Client: What surface of the target, a TIGR02450 family Trp-rich protein, does my 93-residue minibinder cover?

Target: MHLPARNPLSANKLLNSKWTAALPVNKEKHFIVIKVIEPDTPGAPVTEVELQAVHSQRIQTLPWRALRDASVWRQGWV

Starting binder: QKESLETILKKAEKAGEEGDYDSYAVLYFEAFYNAPSEKEFEKRIAQLKKIADKNPEAKKYIDILEKNLKRGFGLSEPELVAILVKLFKAINQ

Predicted complex (target, then binder):
């Protein structure tokens, strides 16, 4: 398979988007985007978000395009 | 396709029985967002208060949930679900 499955996602839909880890670790199954990180340069595209684990409230910063990888993330709290 | 409120709550109670407090909290969050009336929401709060009887930490989080809904103090979705996780962890500690 040459093209991995992708979740439909655009930058304007990031805030409060809900995600489920396909392979949960440390009891962290459900996640929510809590912040869209504003770029320093006005007009520059958004590249990163803060994603919070529901279980632990742990926050990680990641490129939002990583959420498109359906082998890692399922969209919604499933 | 939208699940019924009763189905969501059945899944939440099953998750709680299995010690899956992550799923318990997110399913309760969905049930609150899909509650058909303020009366139905108040019913859910009353059920949580009964579960939290003699548990002051749990009652603290229930009071925050109830205040948020009655006054519209604008807790964000992440804040609401975080409070639910803390509530369910407190109930089971």
């Amino acid at each position: 398979m040459h093209l991995p499955a992708r979740n439909p996602l655009s930058a304007n839909k990031l805030l409060n988007s809900k995600w489920t880890a396909a392979l949960p670790v440390n009891k962290e199954k459900h996640f929510i985007v809590i912040k869209v990180i504003e770029p320093d340069t006005p007009g520059a595209p958004v590249t990163e978000v803060e994603l919070q684990a529901v279980h632990s409230q742990r926050i990680q910063t990641l490129p939002w395009r990583a959420l498109r990888d359906a082998s890692v993330w399922r969209q919604g709290w499933v | 396709q939208k699940e019924s409120l009763e189905t969501i709550l059945k899944k939440a109670e099953k998750a709680g029985e299995e010690g899956d407090y992550d799923s318990y909290a997110v399913l309760y969050f969905e049930a609150f967002y899909n509650a058909p009336s303020e009366k139905e929401f108040e019913k859910r709060i009353a059920q949580l208060k009964k579960i939290a009887d003699k548990n002051p930490e749990a009652k603290k989080y229930i009071d925050i949930l109830e205040k948020n809904l009655k006054r519209g103090f604008g807790l964000s979705e992440p804040e609401l679900v975080a409070i639910l996780v803390k509530l369910f962890k407190a109930i089971n500690q």

Consultant: It covers a patch of strands and loops. The target's Ile32, Ile34, Val54 and Trp77 offer nonpolar surface, alongside the polar Asn16, Lys18, His30, His55 and Gln57. Binder helices 2 and 5 lie against them. All structures and effects here are computed predictions, and real binding may differ.

Client: Step one is D22Q. What does binder Asp22 do?

Consultant: From helix 2, it hydrogen-bonds to the backbone and side chain of target His30 and touches Val54 and His55. The substitution is predicted to diminish binding greatly, leaving no reliable pose. Glutamine, longer and uncharged, probably cannot reproduce those bonds. The starting design remains the template, the best so far, on which each step builds.

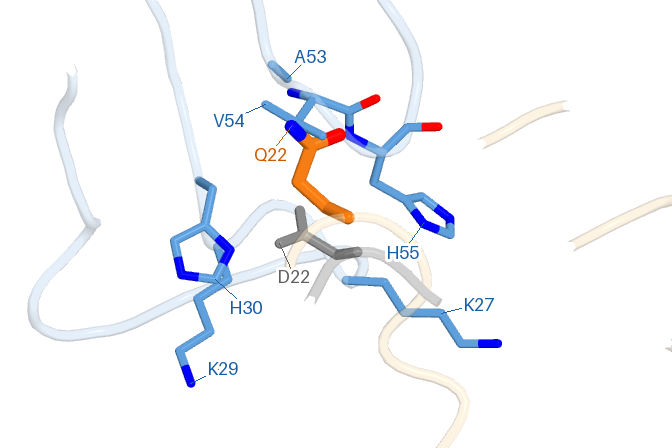
D22Q overlaid on the earlier pose near target His30, with the old side chain gray, the new orange and target residues blue. The close-ups each come from a single predicted structure, whose polar contacts are dashed; the text follows the consensus of the predictions, so the two can differ.

Client: And A25I, also in helix 2?

Consultant: Binder Ala25 has no steady target contact. This variant is a better predicted binder and becomes the template. Ile25 rests against target Val54 and His55, so its larger nonpolar side chain plausibly fills spare room. Nearby contacts shift too: binder Tyr21 reaches target His55, and binder Val85 trades target Val54 for Gln57.

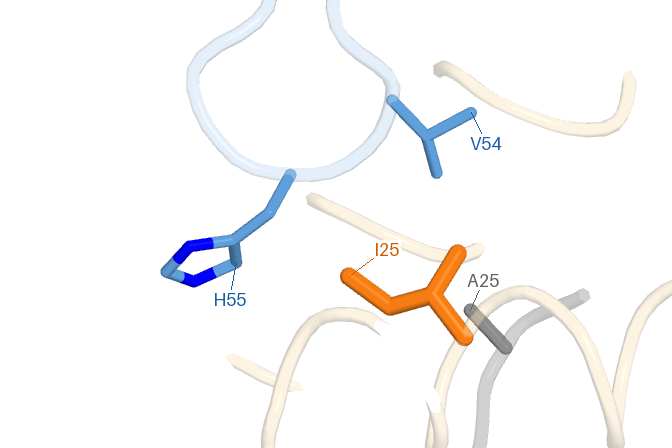
A25I beside target Val54 and His55.

Client: What about Y21A, E77L and A82S together?

Consultant: Binder Tyr21 touches target His55. In helix 5, Glu77 meets target Asn16 and forms a salt bridge with Lys18, while Ala82 grazes target Gln57. The variant ranks far lower. Ala21 keeps its contact, Ser82 hydrogen-bonds to Gln57, and Leu77 meets target Asn16 and Ile32. The lost salt bridge is a plausible cause, though this step cannot isolate it.

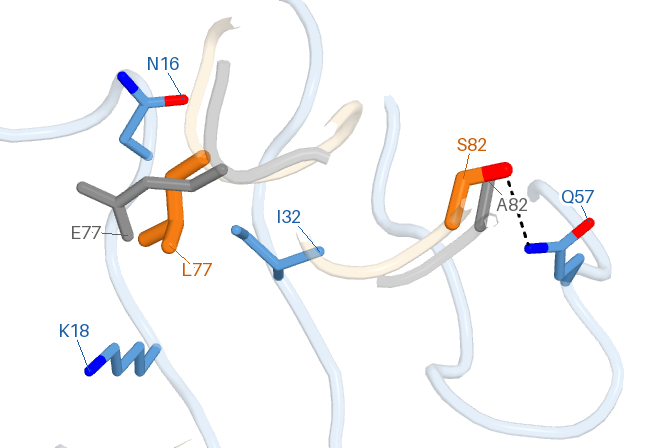
E77L and A82S with target Asn16, Lys18, Ile32 and Gln57.

Client: How do E77L, P78R and V85I fare?

Consultant: In helix 5, binder Glu77 pairs with target Lys18, Pro78 sits on target Ile32 and Ile34, and Val85 on target Gln57. The predicted effect is strongly negative, with no dependable pose. Removing a charge pair while putting arginine over nonpolar surface may be responsible.

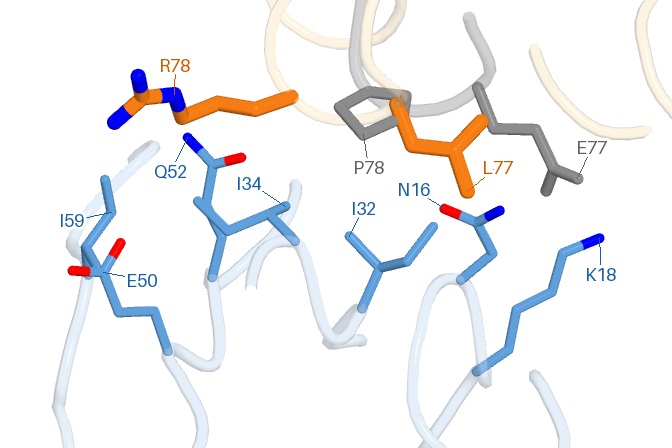
P78R and E77L near target Lys18, Ile32 and Ile34.

Client: And S23L, V26D and E77V?

Consultant: Binder Ser23 brushes target Lys29 and His30, Val26 nestles against target His30, Val54 and Trp77, and Glu77 supplies the salt bridge. The set is predicted to be highly deleterious. Its placement is uncertain, but burying aspartate and losing the bridge could both be costly.

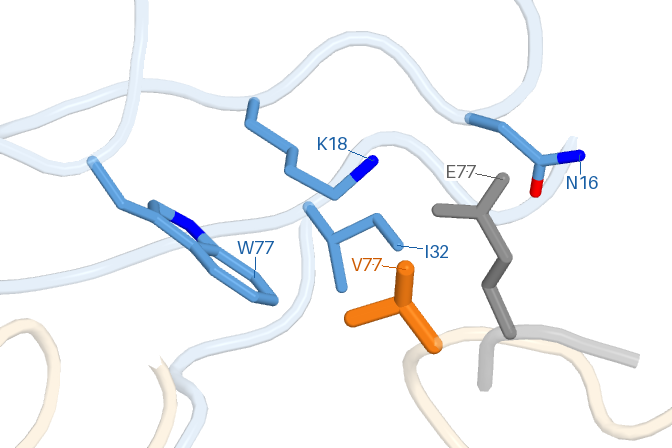
E77V overlaid on the earlier pose near target Asn16 and Lys18.

Client: What happens with E6K, L69G and P78N?

Consultant: Binder Glu6 in helix 1 and Leu69 in helix 4 make no lasting target contact, while Pro78 covers both target isoleucines. This is a much poorer predicted binder. Asn78 retains only target Ile34, and the other two stay off the interface. Reduced nonpolar packing may matter, as may glycine loosening helix 4.

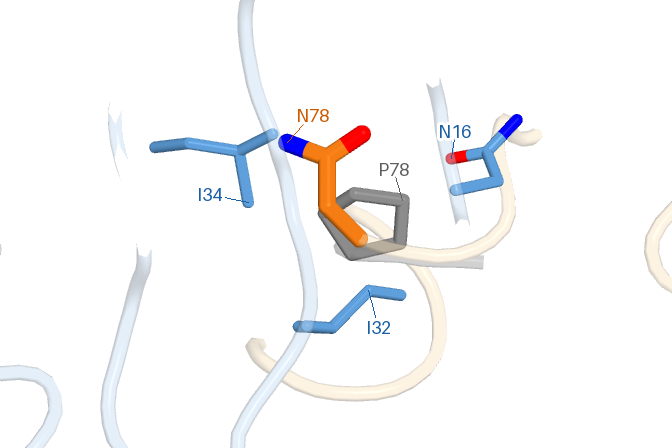
P78N with target Ile32 and Ile34.

Client: Next, Y21W, S23R and E77D?

Consultant: Binder Tyr21 lies on target His55, Ser23 skims target Lys29 and His30, and Glu77 bridges to target Lys18. The variant ranks lower. Trp21 and Asp77 preserve their predecessors' contacts, but Arg23 brings positive charge close to Lys29, suggesting repulsion as one contributor.

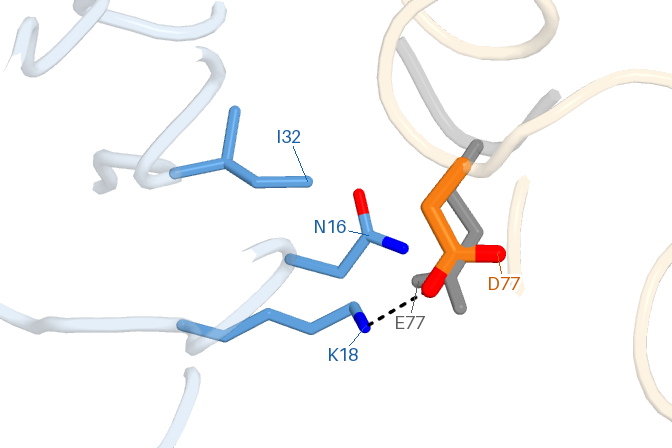
E77D with target Asn16 and Lys18.

Client: What of F29Y, E77Y and V81L?

Consultant: Binder Phe29 in helix 2 leans on target Lys18 and Trp77, Glu77 pairs with that same lysine, and Val81 in helix 5 touches target Val54. Together the substitutions are predicted to diminish binding sharply. No convincing pose emerges, perhaps because of the added bulk and missing charge.

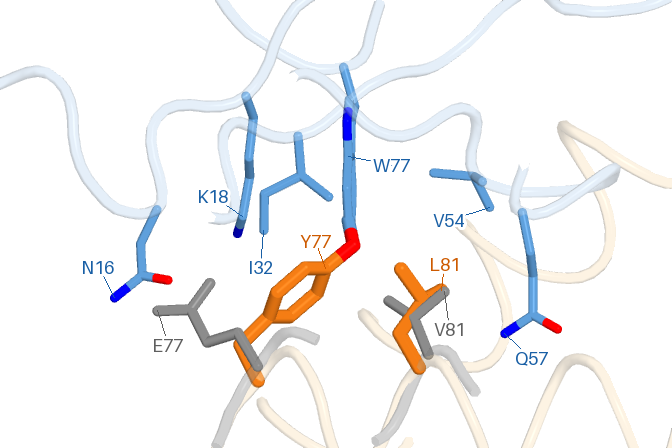
E77Y and V81L near target Lys18, Ile32 and Val54.

Client: And V26S, F29M and P78L?

Consultant: Binder Val26 and Phe29 both contact target Trp77, and Pro78 contacts target Ile32 and Ile34. The predicted effect is very negative, and the binder has no settled position. These nonpolar contacts may depend on shape, though no single substitution can be blamed.

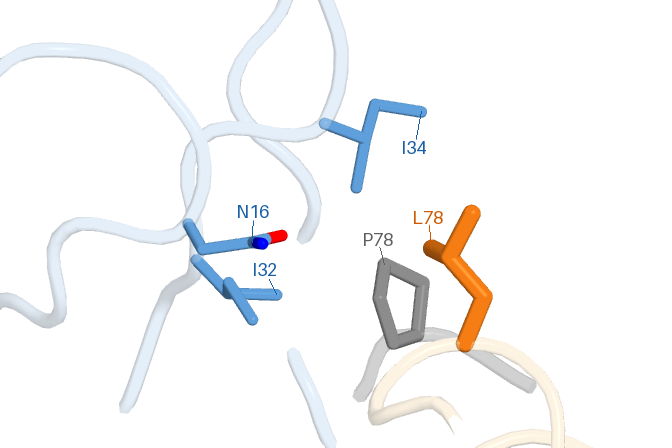
P78L overlaid on the earlier pose near target Ile32 and Ile34.

Client: What does Y21A do alone?

Consultant: It removes the binder ring lying against target His55. The substitution is predicted to be neutral, so the template keeps Tyr21. Ala21 still touches His55, suggesting that the ring adds little and that step three's loss comes from its other substitutions.

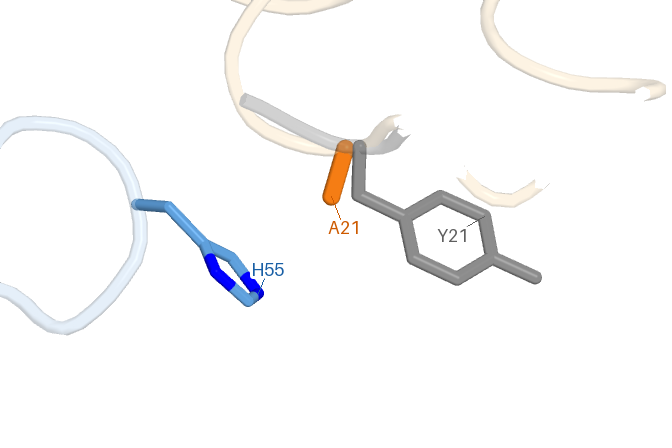
Y21A beside target His55.

Client: How about Y21K, V26I and E77D?

Consultant: Binder Tyr21 meets target His55, Val26 meets target His30, Val54 and Trp77, and Glu77 meets target Asn16 and Lys18. This variant ranks far lower. Yet all those contacts persist, and Lys21 adds a hydrogen bond to the His55 backbone. The contacts do not explain the drop.

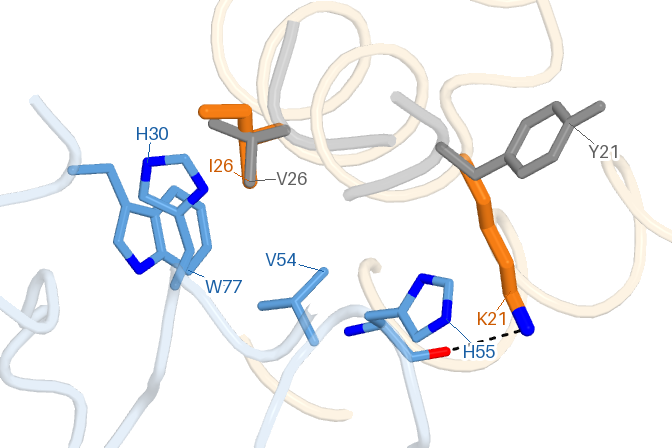
V26I and Y21K with target His30, Val54, His55 and Trp77.

Client: And V26R, F29W and V81E?

Consultant: Binder Val26 and Val81 share target Val54, while Phe29 covers target Lys18 and Trp77. The result is a far poorer predicted binder, without a trustworthy pose. Long charged side chains probably suit this nonpolar patch badly, and the new tryptophan may crowd it.

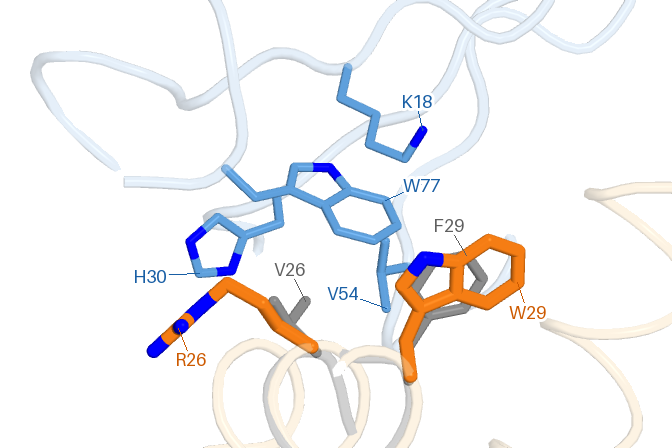
F29W and V26R overlaid on the earlier pose near target Lys18, Val54 and Trp77.

Client: What about E77L by itself?

Consultant: Binder Glu77 touches target Asn16 and balances the charge of Lys18. Replacing it is predicted to be strongly deleterious. Leu77 lies against target Lys18 and Ile32 but cannot form a salt bridge. Binder Phe29 also loses target Lys18, and Val85 loses target Gln57, although Val81 gains Ile32. Nonpolar contact apparently cannot make up for the charge pair.

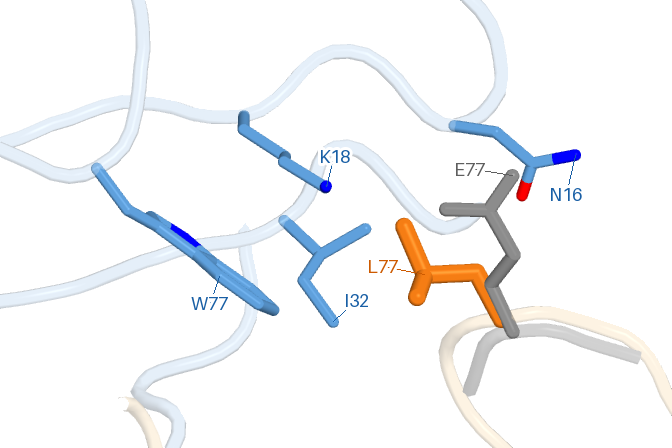
E77L with target Asn16, Lys18 and Ile32.

Client: How do L5Y, Y21A and Y28W fare?

Consultant: Binder Leu5 in helix 1 and Tyr28 in helix 2 have no consistent target contact, while Tyr21 touches target His55. The combination is predicted to boost binding and becomes the template. Ala21 keeps His55, Tyr5 and Trp28 remain off the interface, and binder Asp22 gains a hydrogen bond to the target's Lys29 backbone. With Y21A neutral alone, the new aromatics may help indirectly through the binder's own packing, but neither is isolated.

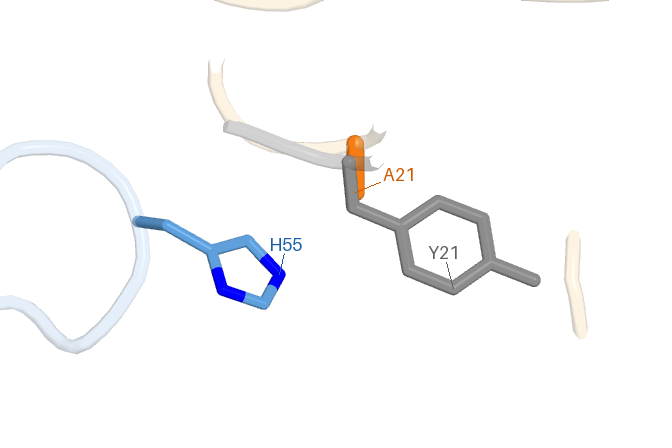
Y21A next to target His55.

Client: And D22H?

Consultant: Binder Asp22 now hydrogen-bonds to the target backbone at Lys29 and His30, and to the His30 side chain. The predicted effect is strongly negative. As with glutamine, no reliable pose remains, suggesting that this site favors a short, negatively charged hydrogen-bond acceptor.

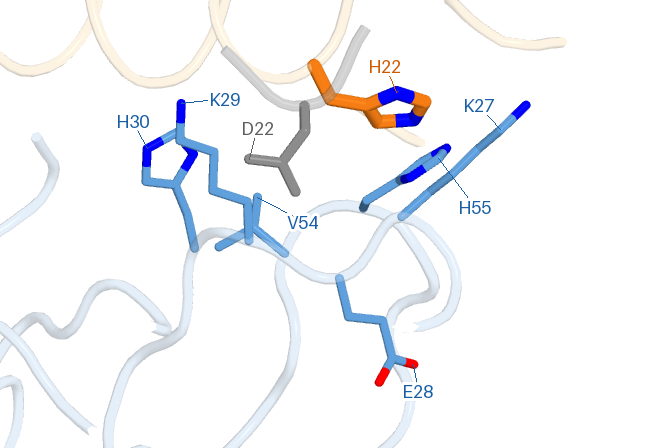
D22H overlaid on the earlier pose near target Lys29, His30 and His55.

Client: What about I25Q, E77H and V85H?

Consultant: Binder Ile25 rests on target Val54 and His55, Glu77 pairs with target Lys18, and Val85 touches target Gln57. The variant ranks much lower. Binder His85 adds a hydrogen bond to the target's His55 backbone, and binder Glu30 now bridges to Lys18. However, Gln25 keeps only Val54, His77 touches only target Asn16, and binder Ala21 and Pro78 lose target His55 and Ile32, respectively. The losses seem to outweigh the gains.

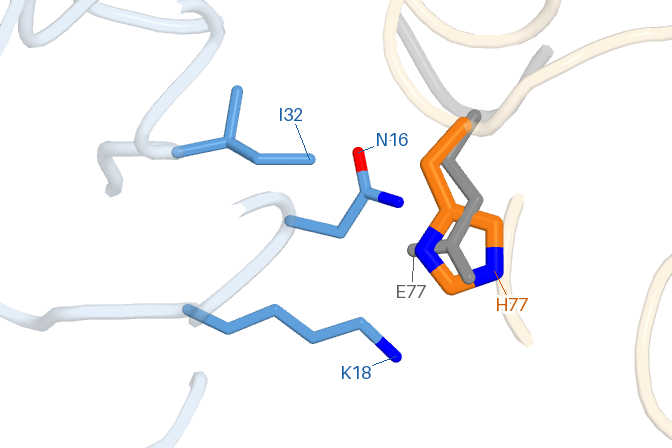
E77H with target Asn16, Lys18 and Ile32.

Client: Which design is best overall?

Consultant: The template from step fourteen, carrying L5Y, Y21A, A25I and Y28W. It is a far better predicted binder than the start, with a confidently modelled interface.

Final binder: QKESYETILKKAEKAGEEGDADSYIVLWFEAFYNAPSEKEFEKRIAQLKKIADKNPEAKKYIDILEKNLKRGFGLSEPELVAILVKLFKAINQ

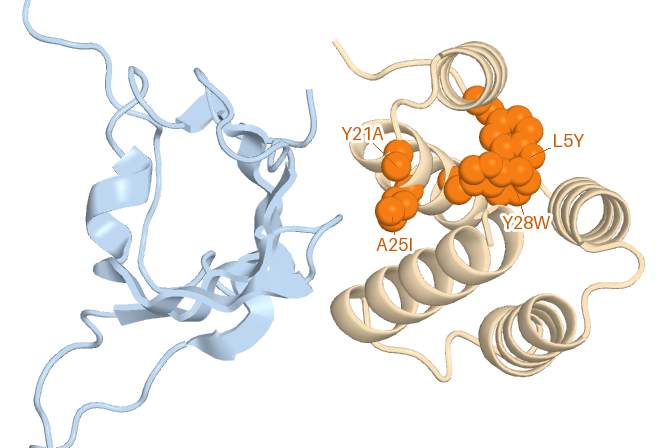
The final complex, with the target pale blue, the binder pale orange and side chains differing from the start as orange spheres.

Client: So what does this target want from a binder?

Consultant: The predictions favor two acidic anchors: binder Asp22 for hydrogen bonds to target Lys29 and His30, and binder Glu77 for the salt bridge with target Lys18. Single substitutions support both. Between them, the predictions favor nonpolar packing, most clearly isoleucine over alanine at binder position 25, against target Val54 and His55. Binder Val26, Phe29, Pro78, Val81 and Val85 complete that face and seem worth keeping, although they change only in combinations. Alanine suffices at position 21, and the aromatics at 5 and 28 may help indirectly.

The predictions argue against replacing either anchor with an uncharged residue. More tentatively, they disfavor polar or bulkier replacements across the nonpolar face, positive charge beside target Lys29, and glycine within helix 4.